The target was ADP-ribosylation factor.

Target sequence: MQTGEYNNRTNPETQRHSIGDSTAVNTQITKMGMAFAKLFSSFFGKKDMRILMVGLDAAGKTTILYKLKLGEIVTTIPTIGFNVETVEYKNISFTVWDVGGQDKIRPLWRHYFQNTQGLIFVVDSNDRERLTEAKEELSRMLSEDELRDAVLLVFANKQDLPNAMNAAEVTDKLGLHQLRNRSWYIQATCATSGDGLYEGLDWLSNELKKSH

Starting binder: SIFDEIKEELEKDADDYTKKKVKEIIKFHKDILADYVEKKKERGEDGEDGEKDIKEIEKILVSTAVKMAFNELEFPKEKKEKVIKMAKEFAAQ

This is the structural model for those sequences.
């Protein structure tokens, strides 16, 4: 029987690209993707659902998407100023993009808001300098008619960093207590470890069940 | 159009479900482009600079449509590679 192939796996410099290993790693990392499927199983077979995940660049959205992927991640295709990633499982579409700094592209965004029930806003909790920009983009998103009924989950990400703002500070800075007629929740996360992702998605799935 | 070329390639030898989803994804993005073009005309911005903007938006929409199709559906690796090449060549124009 085959055994004893563990020595090469601890060398960080030699694990560049192995098609089999990369595929196997993505499948193993999809433990959170299986949790997503379980949490959202009550929505399968019903009308299509879109969940948008947005935030400023470098907030950690791509890392979260990889944790949620049940299959192969899309290979890079050149995108000018609007980098969209989507994971679809059954009738649920999980779409990700950056919201900052692209006035020419903003008119295109509303077309992707159709049939959106959940909005996840990812914030870099350690980036105090851009938190005002993040608040402005969140406020702009929440003012869109197509997102009027969407529930809001905020991921206060990068909590592993020693000077990161806690969830209460981020809540205050984003003005979440000022939101009216909007179901919202904030969850402290570390996307690289996966900490907090299940708890946030559990809240989201339960909140969507109340209205879906 | 490039959308039609990509649609044809994605639908080749595909099952009925995949063909339906590809058609929906391509139509969705073609409709977005058409709306953008119409709004440019309404604002009187359809001169030479407007044509450049429309081409840039078309490149973005083609890339987005391909990414959406690959994320929502499964395709043979060889087909994915061909469609990526088509999208890259179009983006380089």
């Amino acid at each position: 029987m085959q055994t004893g192939e563990y020595n090469n796996r601890t060398n960080p410099e030699t694990q560049r690209h192995s098609i089999g290993d990369s595929t196997a790693v993505n499948t193993q990392i999809t433990k959170m993707g299986m949790a997503f499927a379980k949490l959202f199983s009550s929505f399968f077979g019903k009308k299509d659902m879109r969940i948008l995940m947005v935030g400023l660049d470098a907030a950690g959205k791509t890392t979260i998407l990889y944790k949620l992927k049940l299959g192969e991640i899309v290979t890079t295709i050149p995108t000018i100023g609007f980098n969209v990633e989507t994971v679809e499982y059954k009738n649920i579409s999980f779409t990700v993009w950056d919201v900052g700094g692209q006035d020419k592209i903003r008119p295109l965004w509303r077309h992707y808001f159709q049939n959106t029930q959940g909005l996840i806003f990812v914030v870099d909790s350690n980036d105090r300098e851009r938190l005002t920009e993040a608040k402005e983009e969140l406020s702009r998103m929440l003012s869109e008619d197509e997102l009027r009924d969407a529930v809001l989950l905020v991921f206060a990400n990068k909590q592993d960093l020693p000077n990161a703002m806690n969830a209460a500070e981020v809540t205050d800075k984003l003005g979440l207590h000022q939101l009216r007629n909007r179901s919202w929740y904030i969850q402290a996360t570390c996307a690289t470890s996966g900490d907090g992702l299940y708890e946030g998605l559990d809240w989201l799935s339960n909140e969507l069940k109340k209205s879906h | 159009s490039i959308f039609d070329e990509i649609k044809e390639e994605l639908e080749k030898d595909a099952d009925d479900y995949t063909k339906k989803k590809v058609k929906e994804i391509i139509k969705f993005h073609k409709d977005i482009l058409a709306d953008y073009v119409e709004k440019k005309k309404e604002r009187g911005e359809d001169g030479e600079d407007g044509e450049k903007d429309i081409k840039e938006i078309e490149k973005i929409l083609v890339s987005t449509a391909v990414k959406m199709a690959f994320n929502e559906l499964e395709f043979p690796k060889e087909k994915k590679e061909k469609v990526i090449k088509m999208a890259k060549e179009f983006a380089a124009q």

All structures and outcomes described here came from computation, and none from measured binding.

The first step combined F28W and I32Q in the binder's helix 2 with E56F in helix 3. Phe28 and Ile32 had rested against target His111 and Tyr112, while Glu56 formed a salt bridge with target Lys104. Relative to the starting design, the variant was predicted to bind far worse, and it could not be placed reliably on the target. Added bulk, lost hydrophobicity or the missing charge could each have been responsible.

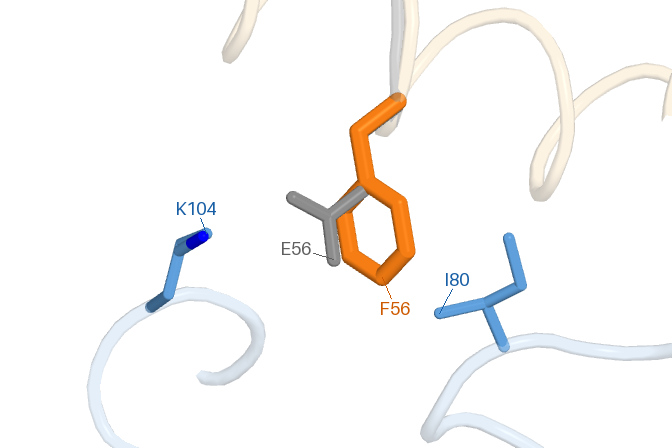
E56F near target Ile80 and Lys104, with the variant laid onto the earlier pose, the old side chain gray, the new one orange and target residues blue. Throughout, dashed lines are the polar contacts of just the one model drawn; the text counts only contacts that most of the models share.

Next came S63N, K67R and M68Q, all in helix 3. Lys67 had packed against target Ile77 and hydrogen-bonded to Asn83; Ser63 and Met68 only grazed the target. Once these changes were introduced, the design became a tighter binder by prediction, and the new incumbent. Arg67 hydrogen-bonded to the backbone of target Val74 and Ile77 and formed a salt bridge with Glu85. Asn63 met target Ile77, and Gln68 met Thr86. Arginine's guanidinium group can serve several acceptors at once, which may have helped, although the gain belonged to the trio.

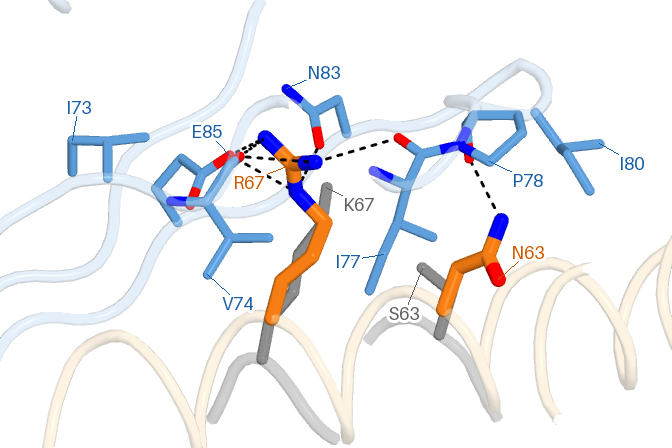
K67R and S63N with target Val74, Ile77, Pro78, Asn83 and Glu85.

R67L then replaced the arginine that linked the target's backbone and Glu85. The variant was predicted to bind the target far worse, and the incumbent stood. No dependable pose emerged. Leucine's side chain has neither charge nor hydrogen-bond donors, suggesting that hydrophobic contact alone could not satisfy this site.

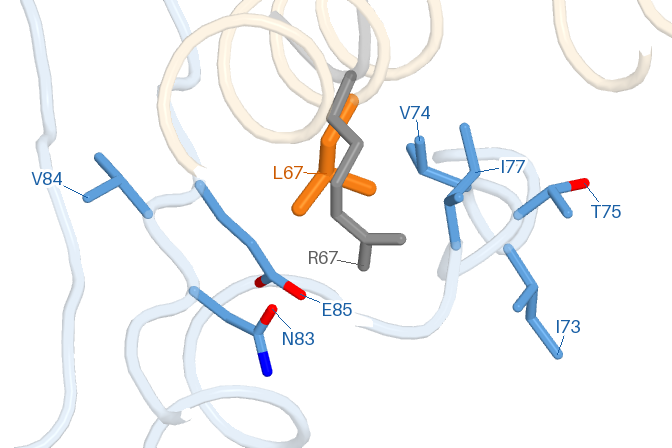
R67L with target Val74, Ile77, Asn83 and Glu85.

Q68N in helix 3 was paired with K88T in helix 4. Gln68 had lain against target Thr86, while Lys88 touched Pro78 and hydrogen-bonded to the backbone of Thr76. The variant's affinity was estimated to be close to that of the incumbent, which was retained. Asn68 found the backbone of target Thr86, and Thr88 scarcely reached Pro78. Either the original contacts mattered little or gains and losses cancelled.

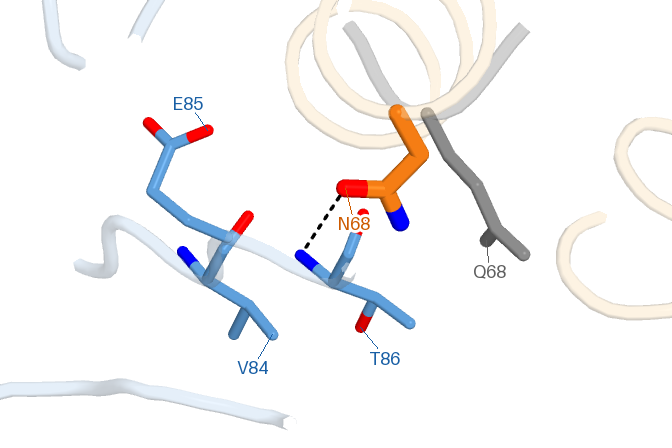
Q68N beside target Val84, Glu85 and Thr86.

T64I changed a helix 3 threonine that packed against target Val84. When binding was modelled, the variant bound more strongly than the incumbent and succeeded it. Ile64 reached target Phe82 as well as Val84, and the pose shifted, bringing binder Asp35 into a salt bridge with target Arg110. Exchanging a hydroxyl for an ethyl group probably filled this hydrophobic patch more completely.

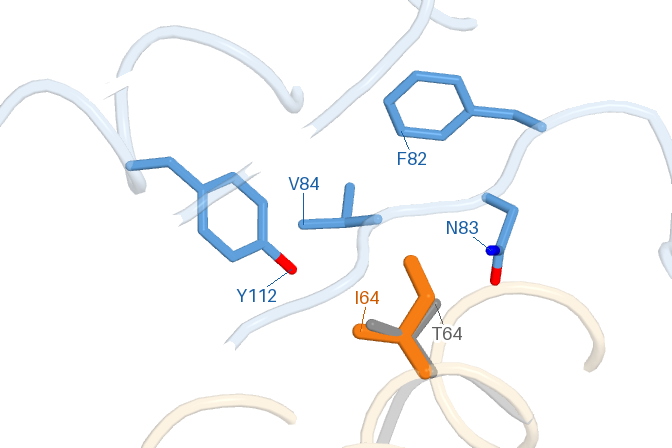
T64I among target Phe82, Asn83, Val84 and Tyr112.

R67Q addressed the arginine, which now contacted target Asn83 in addition to Glu85 and the backbone of Val74 and Ile77. Relative to the incumbent, this variant was expected to bind worse, and it was set aside. In a shifted pose, Gln67 hydrogen-bonded to the backbone of target Val74 and Val84, but the salt bridge was gone. A shorter, neutral donor seemed only a partial substitute.

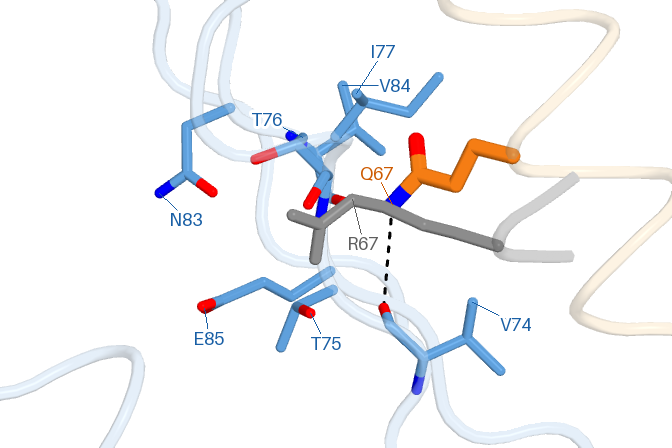
R67Q with target Val74, Thr76, Ile77, Val84 and Glu85.

I57L exchanged a helix 3 residue that lay against target Leu108 for its isomer. With this change, the design became a weaker binder in the prediction, and Ile57 stayed. Leu57 still touched Leu108, but the salt bridges from binder Asp35 to target Arg110 and from binder Glu56 to target Lys104 disappeared. Different branching may have disturbed the seating of the helices; the local contact offered no explanation.

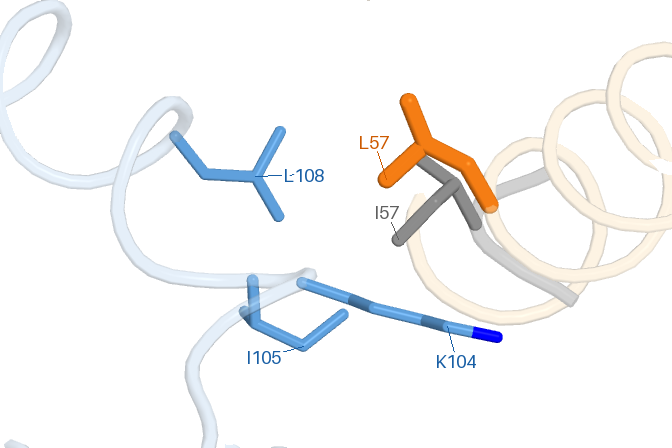
I57L near target Lys104, Ile105 and Leu108.

E72I altered a helix 3 glutamate that pressed against the like charge of target Glu88. The variant was computed to bind the target better and became the incumbent. Ile72 packed against target Val87 and Glu88, while neighboring binder Asn71 gained a hydrogen bond to the backbone of target Val74. Relief of repulsion and added nonpolar contact with the strand were both plausible causes.

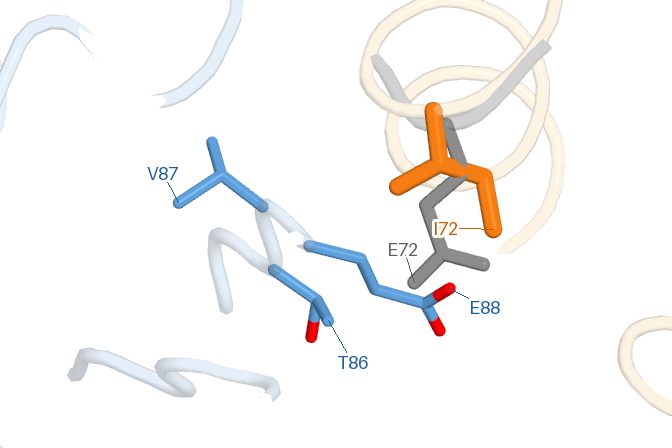
E72I beside target Thr86, Val87 and Glu88, with the old binder laid onto the new pose.

R67Q was tried again on this background, where Arg67 still engaged target Val74, Ile77, Asn83 and Glu85. The variant's affinity was estimated to be lower than that of the incumbent, so arginine remained. Gln67 kept hydrogen bonds to target Asn83 and the Val74 backbone but lost Ile77 and the salt bridge. The repeated result strengthened the case for a long, positively charged donor.

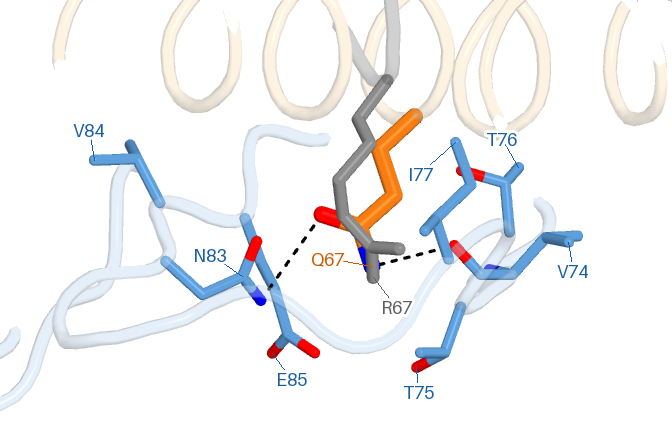
R67Q with target Val74, Thr75, Ile77, Asn83 and Glu85.

E74W changed a binder loop residue that lay near the like charge of target Glu72. In the modelled comparison, the variant bound about as strongly as the incumbent and was not adopted. Trp74 made no consistent contact with the target. The repulsion had apparently cost little here, and the large ring found no lasting partner.

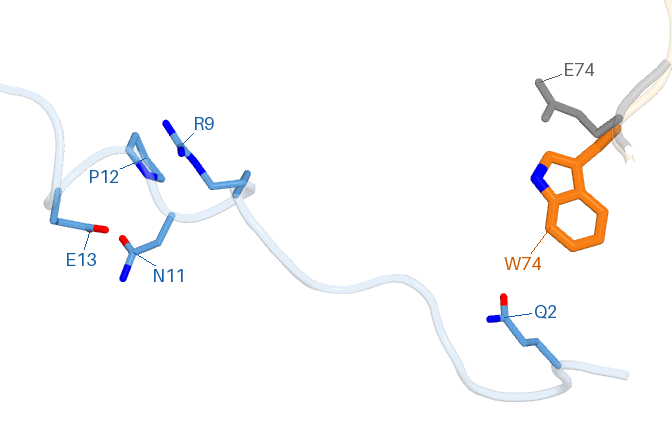
E74W with target Gln2, Arg9, Asn11, Pro12 and Glu13.

The next step joined F28L in helix 2 to L61F in helix 3. Phe28 had packed against target His111 and Tyr112, whereas Leu61 merely brushed Leu108. Relative to the incumbent, the variant was predicted to bind better, and both changes were carried forward. Leu28 kept the same partners, and Phe61 reached target Phe82, Ile105, Leu108 and Tyr112. Binder Ile32 and Asp35 also settled against Leu108. The new ring plausibly filled a hydrophobic hollow between the target's loops and helix, although neither change was tested alone.

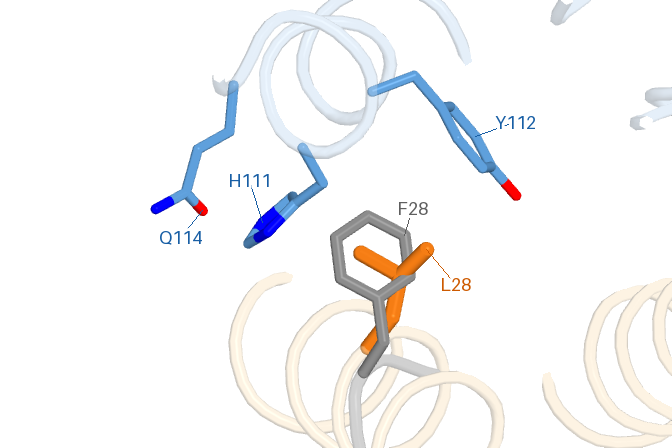
F28L beside target His111, Tyr112 and Gln114.

I32R and Y36F in helix 2 were combined with I84V in helix 4. Ile32 had contacted target Leu108, His111 and Tyr112; Tyr36 touched Leu108, and Ile84 touched Ile77. Once these changes were made, the design was predicted to be a far weaker binder, and the incumbent was kept. Arg32 hydrogen-bonded to target His111 and Tyr112 but approached the positive Arg50. The pose moved, binder Leu28 and His29 lost their hold on Tyr112, and Phe36 all but left Leu108, while Val84 still reached Ile77. A charge in this hydrophobic contact was a likely, though unisolated, cause.

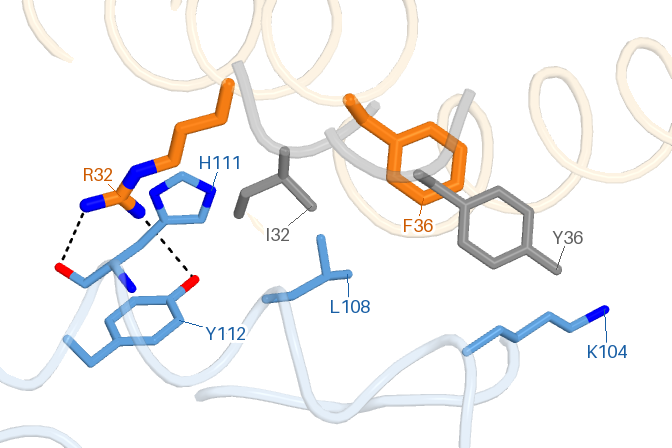
I32R and Y36F with target Lys104, Leu108, His111 and Tyr112.

I60F and I84Y introduced aromatic rings into helices 3 and 4. Ile60 had packed against target Ile80 and Phe82, and Ile84 against Ile77. The variant was computed to bind the target far worse and was dropped. Phe60 retained both partners, but Tyr84 had no stable contact, and binder Phe61 lost target Ile105. Either ring may have been too bulky for its place.

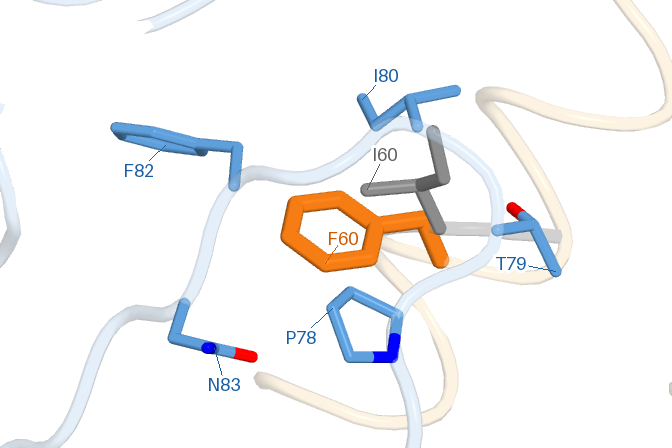
I60F among target Pro78, Thr79, Ile80, Phe82 and Asn83.

D31Y in helix 2 accompanied I60V and I72S in helix 3. Asp31 had only skimmed target His111, Ile60 rested on Ile80 and Phe82, and Ile72 on Thr86 and Glu88. The variant's affinity was estimated to be far below that of the incumbent, which remained. Tyr31 packed against His111, Val60 kept its partners, and Ser72 hydrogen-bonded to the Glu88 backbone. Binder Phe61, however, lost target Phe82 and Ile105, suggesting that the new contacts did not repay looser central packing.

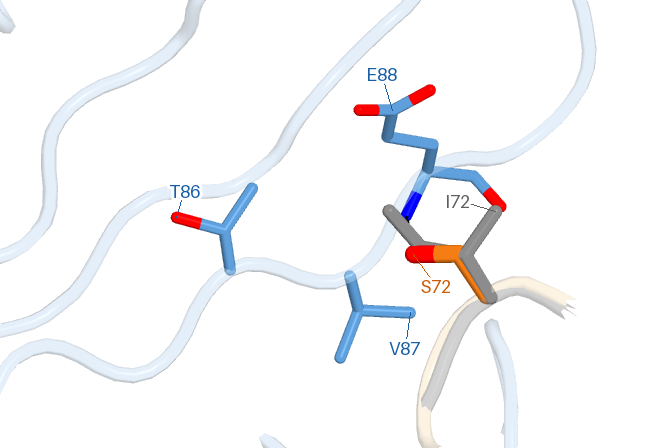
I72S beside target Thr86, Val87 and Glu88, with the old binder laid onto the new pose.

I57F, E74I and I84L were spread over helix 3, the following loop and helix 4. Ile57 now touched target Lys104 and Ile84 touched Ile77, while Glu74 had no regular partner. By computation, the variant bound less strongly than the incumbent, and it was not kept. Phe57 extended to target Ile105 and Leu108, Ile74 grazed Arg9, and Leu84 stayed on Ile77. Binder Phe61 lost Ile105 and binder Asp35 lost its salt bridge, so the added ring may have competed for space already well used.

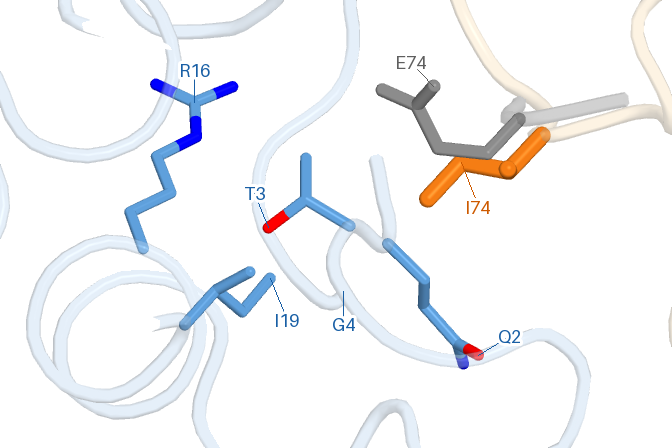
E74I with target Gln2, Thr3, Gly4, Arg16 and Ile19.

K59D, I64V and N71F all fell in helix 3. Lys59 had hardly met target Ile80, and Ile64 packed against Phe82, Asn83 and Val84. Asn71 hydrogen-bonded to target Glu85 and the backbone of Val74 and Thr86. Relative to the incumbent, the variant was expected to bind far worse, and it was discarded. Asp59 remained marginal, Val64 reached only target Val84, and Phe71 lay against Ile73 and Val74 without hydrogen bonds. Reduced packing and lost polar anchoring could both have contributed.

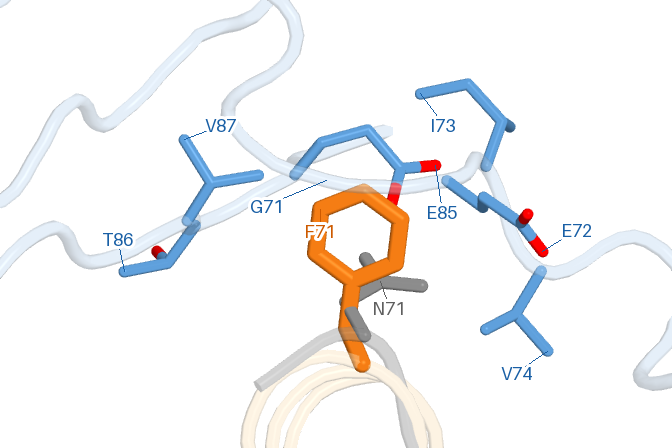
N71F with target Ile73, Val74, Glu85 and Thr86.

H29G and K39E in helix 2 were combined with R67Q. His29 had hydrogen-bonded to target Tyr112, Lys39 touched Pro107 near the like-charged Arg110, and Arg67 held Val74, Ile77 and Glu85. With these changes, the design became a far weaker binder by prediction, and the incumbent stood. No trustworthy pose was obtained. R67Q had already been unfavorable alone, and glycine, which removes a side chain and tends to destabilize helices, may have compounded the loss. The effect of K39E could not be separated.

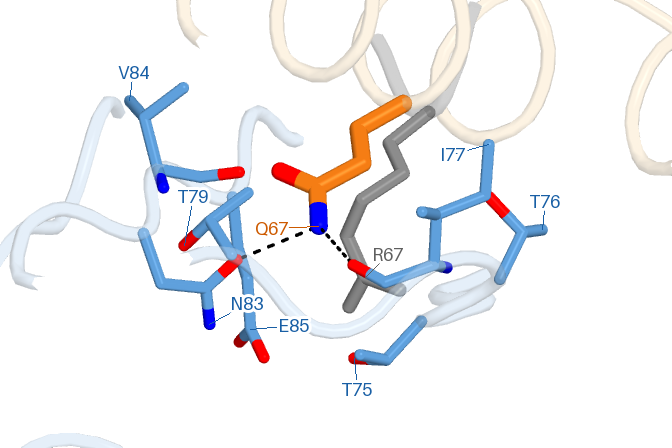
R67Q with target Thr76, Ile77, Asn83, Val84 and Glu85.

The best design carried F28L, L61F, S63N, T64I, K67R, M68Q and E72I. It was predicted to bind far better than the starting design, with a confidently modelled interface.

Final binder: SIFDEIKEELEKDADDYTKKKVKEIIKLHKDILADYVEKKKERGEDGEDGEKDIKEIEKIFVNIAVRQAFNILEFPKEKKEKVIKMAKEFAAQ

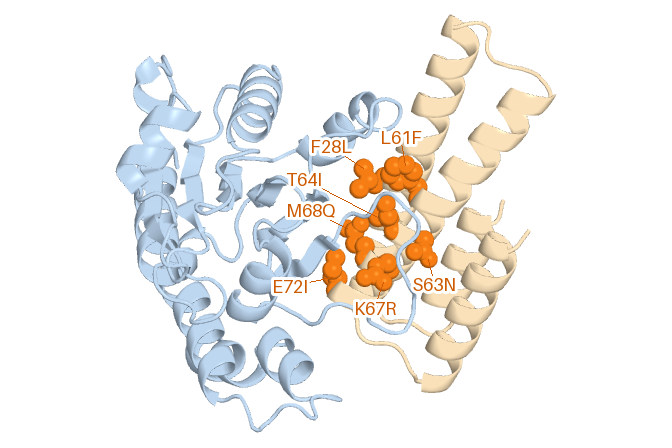
The whole final complex, with the target pale blue, the binder pale orange and side chains that differ from the start as orange spheres.

The predictions favored a closely fitted hydrophobic center on this target. Binder Phe61 and Ile64, flanked by Ile60, covered the surface formed by target Ile80, Phe82, Val84, Ile105, Leu108 and Tyr112. Binder Leu28 and Ile32 continued the packing over target His111 and Tyr112, with His29 supplying a hydrogen bond. Beside this center, the exposed backbone of the target's Val74 to Ile77 loop and the nearby Glu85 called for polar partners: arginine at binder position 67, the best-supported preference, and asparagine at 71. At position 72, isoleucine was preferred to an acid facing target Glu88.

The predictions disfavored leucine or glutamine at binder position 67 and leucine at 57. Less certainly, because the changes came in groups, they argued against polar residues at 32, aromatic rings at 57, 60, 71 or 84, and smaller side chains at 60, 64 or 72. Added hydrophobic bulk was most promising where it filled unused space while leaving the neighboring hydrogen bonds intact.